The target was the transcriptional regulator MraZ from Alphaproteobacteria.

Target sequence: MDQVIFSGHALNGIDGKNRLSIPAEFRETIVRRSNDRQVFIGPATGLDCLVAYDSTHRAEIRARLAAKGHDDDTADGALQSIFRFGGVLPFSFDDAGRIVLSAGMKDLADITTHVWFIAGGDWFQMWNPYRFLEIPGVEPRLLRILRREMAAKGLPEIEPPRDAGEGVAS

Starting minibinder: MTKEDEKLSLKIAKILLQRVENFQMASNNAGGVDDDEVKEMLAMAAQVKNPKLRGALEEVIKLSHETLSDQAEFRRELAQ

Structure prediction before any mutation:
């Protein structure tokens, strides 16, 4: 029996208490896949975003890595393993579907005021929307959708200076 | 990477993973947020000779503790 997958996208703001709504369709998928209210979030390998997935997918990743063995011969391989194992951490969401996104996670992906969510099947990604716009080769229609959602939320076309800001307001 | 660096990083990784498992299983949400355990991991990371690996271990240890502490507090709020 194949599991339901993550699909779609959304742009959500982070409030002054670092609370962030996980998209309703993604929450529904998490509950269907894992029967809990948790999402695992950590840095994506080779990309300037966070990767996120449900508890069942995390267990599958851990099982595959345990079968393969842990050690890489190089410092770079060891670093990737440490972030993949130790840097992917559980976040609970409340009845309103919000998580508290830790400051460290925000820093890893350069996230400030808003998160662009984009699904990848068994997982989804969380982006600073301005960093997503900089990715070479993204489908132009997807970028047009993101820009429209940013405009609807009142986001400027040019990212404001990061050090001029601090906490976010909802 | 030296054999000692490998042993240290594996010990730290196992502790980090066990902290997440303990947090997932704990009804009182106290698992995985032990400050003394964080100090122990940071002391092991400090013995790592490769500077990139040492820095990454320190970052992941701090990230893990910060995140699990935040989540423990949030879970308590949800449980009332």
């Amino acid at each position: 029996m194949d599991q339901v997958i993550f699909s779609g996208h959304a742009l959500n703001g982070i409030d002054g208490k670092n609370r962030l709504s996980i998209p309703a369709e993604f929450r529904e998928t998490i509950v269907r896949r894992s029967n809990d209210r948790q999402v695992f979030i950590g840095p994506a390998t080779g990309l300037d975003c966070l990767v996120a997935y449900d508890s069942t997918h995390r267990a599958e990743i851990r099982a595959r890595l345990a079968a393969k063995g842990h050690d890489d011969d190089t410092a770079d391989g060891a670093l990737q393993s440490i972030f993949r194992f130790g840097g992917v951490l559980p976040f609970s969401f409340d009845d309103a579907g919000r998580i508290v996104l830790s400051a460290g996670m925000k820093d890893l992906a350069d996230i400030t005021t808003h998160v662009w969510f984009i699904a990848g099947g068994d997982w989804f990604q969380m982006w600073n929307p301005y960093r997503f716009l900089e990715i070479p080769g993204v489908e132009p229609r997807l970028l047009r959708i993101l820009r429209r959602e940013m405009a609807a939320k009142g986001l400027p076309e040019i990212e404001p200076p990061r050090d001029a800001g601090e906490g976010v307001a909802s | 990477m030296t054999k000692e660096d490998e042993k240290l990083s594996l010990k730290i990784a196992k502790i980090l993973l066990q902290r997440v498992e303990n947090f997932q299983m704990a009804s009182n949400n106290a698992g995985g947020v032990d400050d003394d355990e964080v100090k122990e991991m940071l002391a092991m990371a400090a013995q790592v000779k490769n500077p990139k690996l040492r820095g990454a271990l320190e970052e992941v240890i701090k990230l893990s503790h910060e995140t699990l502490s935040d989540q423990a507090e949030f879970r308590r709020e949800l449980a009332q």

All structures and outcomes here were computed, and none was measured experimentally.

## Trial 1: V60W and L63Q

After V60W and L63Q, the binder was predicted to bind far more loosely. In helix 3, W60 kept valine's contacts with the target's I82, F83 and G86, reached G87 and hydrogen-bonded to the G86 backbone. But Q63 retained only the target's G104, giving up L89, M105 and L108. A polar amide probably suited that greasy patch poorly, though the bulky tryptophan may also have hurt.

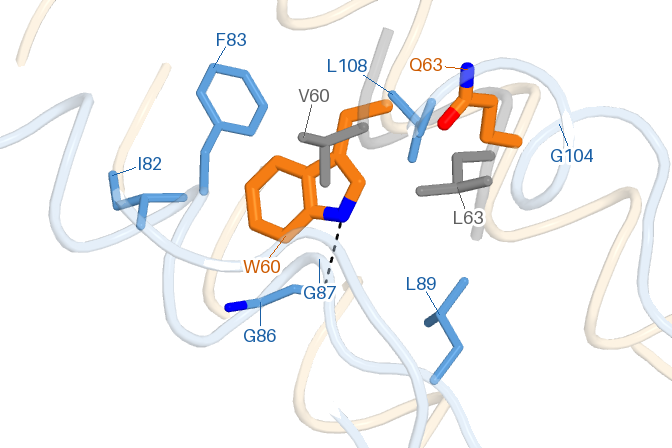
V60W and L63Q near the target's I82, G86, L89 and L108, with old side chains gray, new ones orange and target residues blue. These views use one predicted model apiece and draw its polar contacts as dashes; some don't hold up in repeat predictions, and the text doesn't count them.

## Trial 2: S9W and L68V

What S9W and L68V did to predicted binding was weaken it sharply. S9, in helix 1, had grazed the target's I82, while L68, in helix 3, had rested against its P90. The variant could not be placed reliably, so crowding by tryptophan and valine's shorter reach remained guesses.

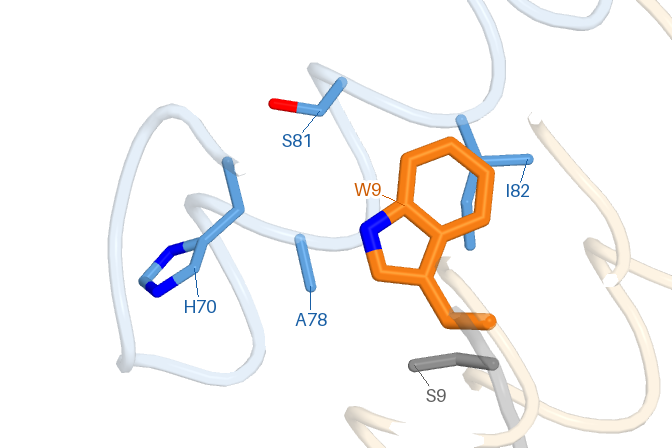
S9W with the target's H70, A78, S81 and I82.

## Trial 3: V60A and E66R

For V60A with E66R, the prediction was much weaker binding than the working design's. Alanine lost valine's hold on the target's I82, F83 and G86, and arginine lost glutamate's hydrogen bond to the target's G104 backbone. Either loss could have mattered.

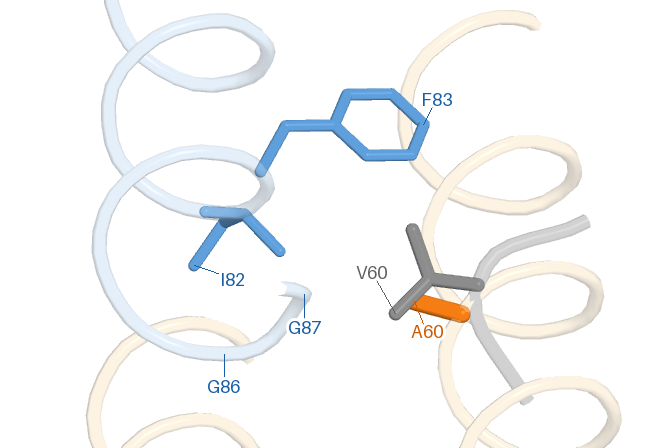
V60A with the target's I82, F83, G86 and G87.

## Trial 4: V20L and R75N

After V20L and R75N, the binder was expected to hold on much more weakly. V20, in helix 1, had touched the target's P90, and R75, in helix 3, had brushed its Q38 and S92. No trustworthy binding arrangement emerged, leaving the drop unexplained.

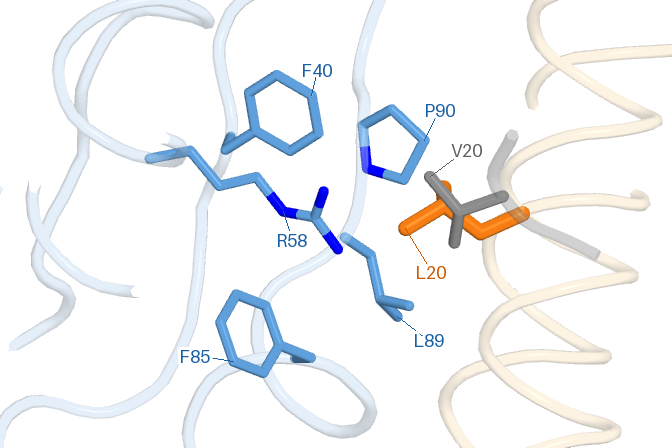
V20L with the target's F40, R58, F85, L89 and P90.

## Trial 5: V20Y and S64M

The modelled effect of V20Y and S64M was to weaken binding. Y20 kept the target's P90, added G86 and L89, and hydrogen-bonded to the G86 backbone. M64 met the target's L89, as serine had. The added contacts did not explain the decline.

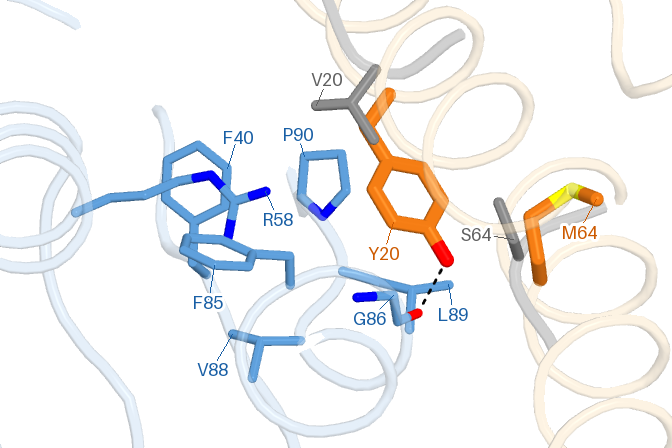
V20Y and S64M with the target's G86, L89 and P90.

## Trial 6: E66Q and D70S

For E66Q with D70S, predicted binding fell below the working design's. These helix 3 swaps cost a hydrogen bond to the target's G104 backbone and a faint touch on its S102, respectively. A charged carboxylate accepts hydrogen bonds more strongly than an amide, which may have favored E66.

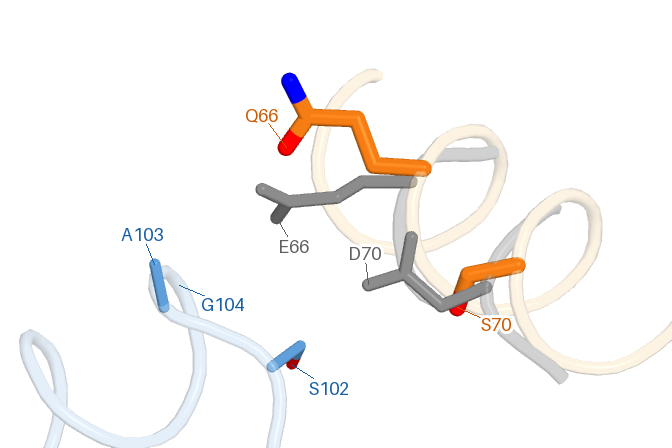
E66Q and D70S with the target's S102, A103 and G104.

## Trial 7: E6L and N28H

After E6L and N28H, the binder was predicted to bind more tightly, and both swaps entered the working design. Neither helix 1 position had held a lasting contact. H28 still had none, but L6 skimmed the target's D72, D73 and A78, and the binder's M1 gained the target's T74. Removing a negative charge near two aspartates may have eased repulsion, though neither swap was tested alone.

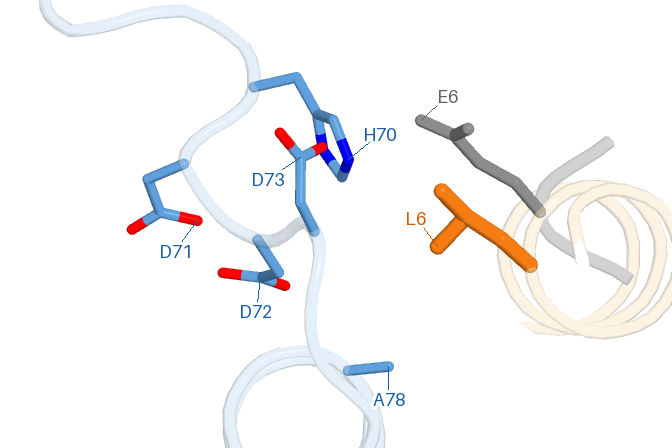
E6L with the target's D72, D73 and A78.

## Trial 8: E21D and L63R

What E21D and L63R did to computed binding was weaken it. In helix 1, the shorter D21 preserved the salt bridges to the target's R58 and R62. R63 stayed against the target's G104 and L108 but lost L89 and M105. As with glutamine, a polar replacement for L63 seemed a poor match for this hydrophobic surface.

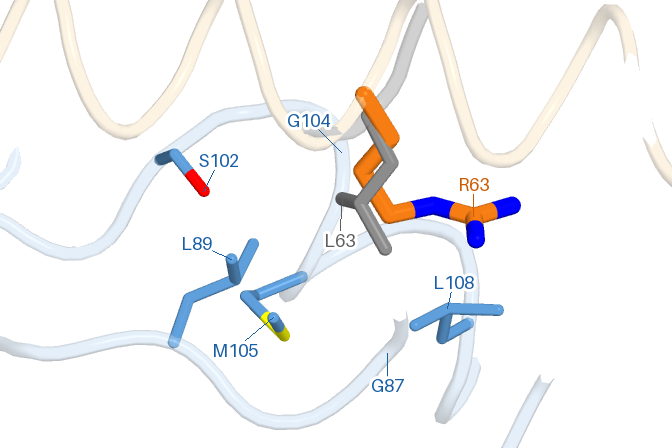
L63R with the target's L89, G104, M105 and L108.

## Trial 9: E66K and T67V

For E66K with T67V, the prediction was weaker binding than the working design's. K66 lost the bond to the target's G104 backbone, as arginine and glutamine had. V67 still met the target's L89 and F91 but lacked threonine's hydroxyl for bonding to S102. Both lost hydrogen bonds plausibly contributed.

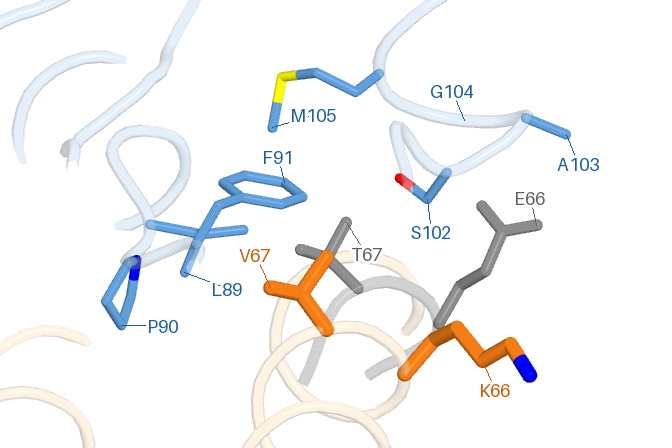
T67V and E66K with the target's L89, F91, S102 and G104.

## Trial 10: M1Q and R75H

After M1Q and R75H, the binder was expected to bind more loosely. At the N-terminus, glutamine let go of the target's T74 and A75. H75 gained a hydrogen bond to the target's S92, but the binder's F23 and L63 lost the target's P90 and L108, respectively. The lost nonpolar contacts may have outweighed the new bond.

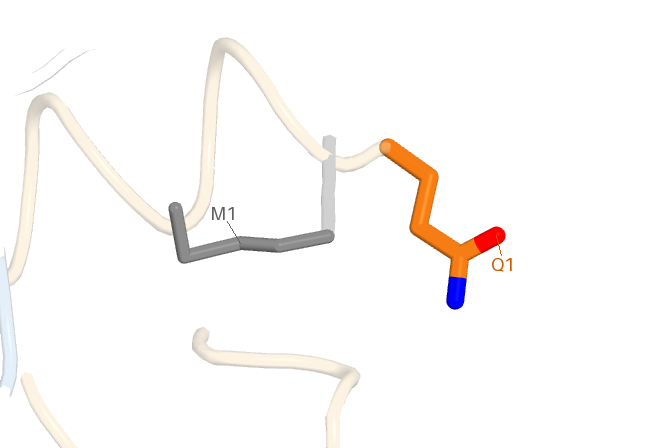
M1Q, with the old binder laid onto the new pose and no target residue near enough to draw.

## Trial 11: L57K and E59Y

The modelled effect of L57K and E59Y was a steep loss of binding. In helix 3, L57 had leaned on the target's I82, and E59 had grazed its F83 and L108. The variant had no dependable placement. Putting a charge against I82 was a plausible cause, but tyrosine could not be excluded.

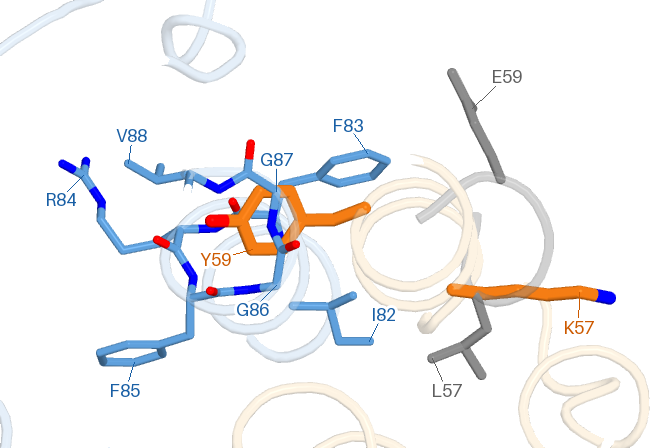
E59Y and L57K near the target's I82 and F83, with the variant laid onto the earlier design's pose.

## Trial 12: K52R and L53E

For K52R with L53E, predicted binding was weaker than the working design's. In helix 3, R52 lost lysine's faint contact with the target's L79. L53 had nestled against that same leucine, whereas E53 only brushed it and A75. A carboxylate was probably a poor partner for these nonpolar side chains.

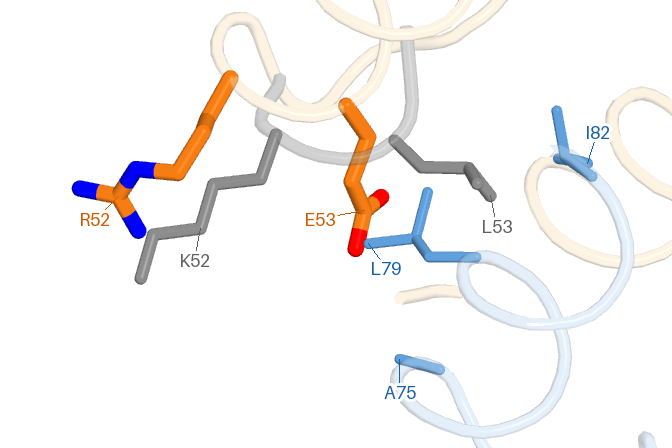
L53E and K52R with the target's A75, L79 and I82.

## Trial 13: L16K and V20Y

After L16K and V20Y, the binder was predicted to bind more loosely. In helix 1, K16 lost leucine's contact with the target's G86, and Y20 merely grazed G86 in place of valine's contact with P90. The binder also moved, breaking the salt bridge from its E21 to the target's R58, which may have contributed.

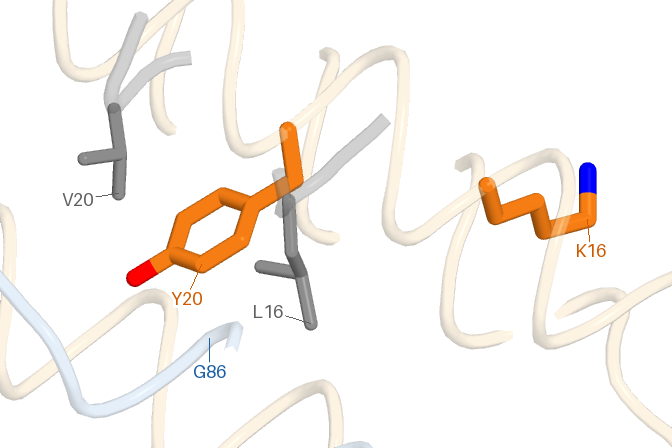
V20Y and L16K near the target's G86, with the old binder laid onto the new pose.

## Trial 14: E59F and F74Y

What E59F and F74Y did to predicted binding was strengthen it, and both joined the working design. F59 settled against the target's L108, which glutamate had only skimmed, although the binder's L63 lost that contact. Farther along helix 3, Y74 kept the target's R19 and V100, traded S92 for I99, and hydrogen-bonded to D94 and the R98 backbone. A better nonpolar match and the new hydroxyl could each have helped.

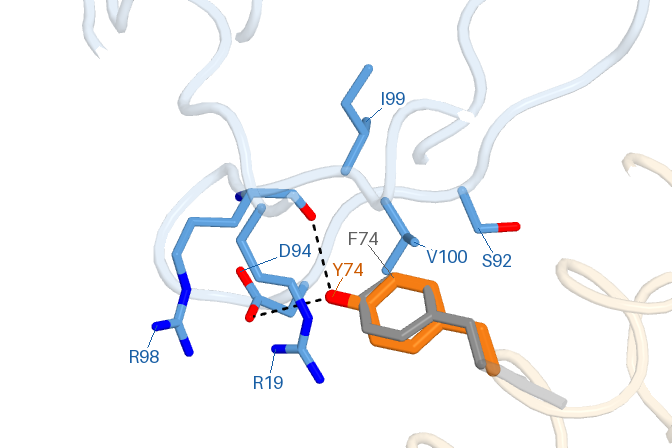
F74Y with the target's R19, D94, R98, I99 and V100.

## Trial 15: Q71I

For Q71I, predicted binding fell far below the working design's. In helix 3, glutamine had lain against the target's F91 and hydrogen-bonded to the backbone of S92 and V100. Isoleucine, whose side chain cannot make such bonds, only brushed P90. The binder's Y74 also lost its bond to the target's R98 backbone. This lone swap suggested that Q71 anchored this end of the interface.

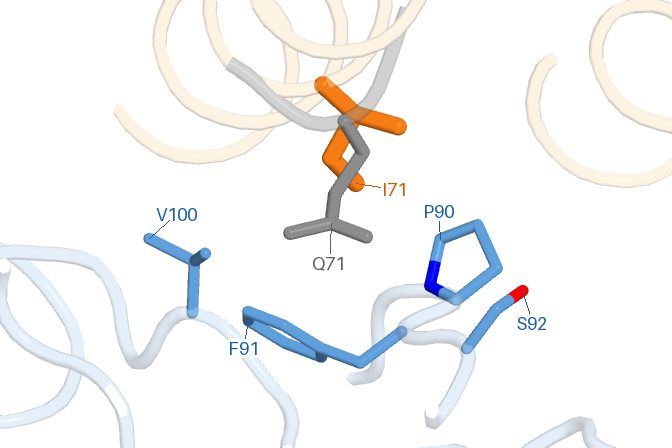
Q71I with the target's P90, F91, S92 and V100.

## Trial 16: L57F

After L57F, the binder was expected to bind more tightly, and the swap was kept. Phenylalanine met the target's I82, as leucine had, but the binder repositioned. Its L10 gained the target's T74, and its L17 gained S81 and I82, while its L16, L17 and F23 lost the target's G86, R62 and P90, respectively. The larger ring may have helped by reseating helix 1.

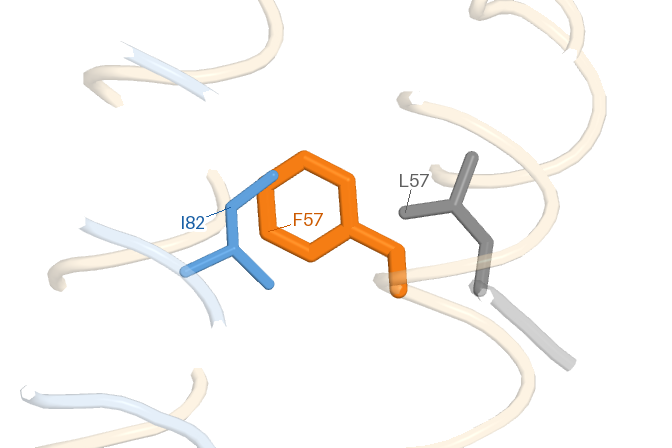
L57F with the target's I82.

## What the predictions favored

The best design carried E6L, N28H, L57F, E59F and F74Y, and was predicted to bind far better than the starting binder, with a confidently modelled interface.

Final sequence: MTKEDLKLSLKIAKILLQRVENFQMASHNAGGVDDDEVKEMLAMAAQVKNPKLRGAFEFVIKLSHETLSDQAEYRRELAQ

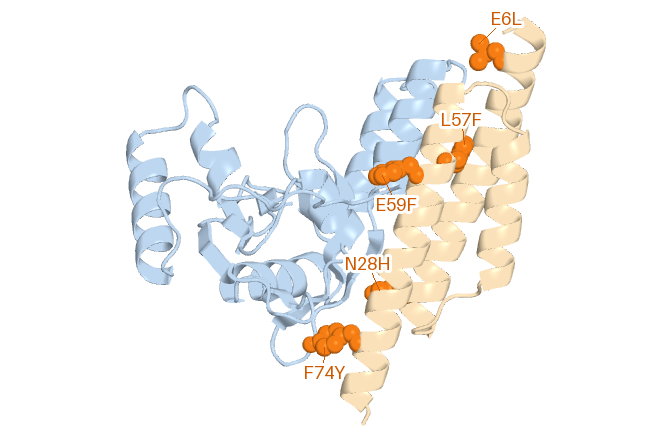
The final complex, with the target pale blue, the binder pale orange and side chains that differ from the start as orange spheres.

The predictions favored a hydrophobic face on helix 3. The binder's L53, F57, F59, V60 and L63 together covered the target's L79, I82, F83, L89, M105 and L108. Aromatic rings suited positions 57 and 59, while medium aliphatic side chains remained at 53, 60 and 63.

Farther along, the favored side chains made hydrogen bonds: the binder's E66 to the target's G104 backbone, T67 to S102, Y74 to D94, and Q71 to the backbone, finally at P90. In helix 1, the binder's acidic E21 paired with the target's R58 and R62, K14 paired with D73, and H28 ended up against P90, F91 and S92.

The predictions argued against charged or polar residues at binder positions 53, 57 and 63, against replacing V20, V60 or E66 with the residues tried, and against removing the hydrogen-bonding groups of T67 or Q71. Most of that evidence came from paired swaps. The clearest individual lessons were to keep glutamine at 71 and to prefer phenylalanine over leucine at 57.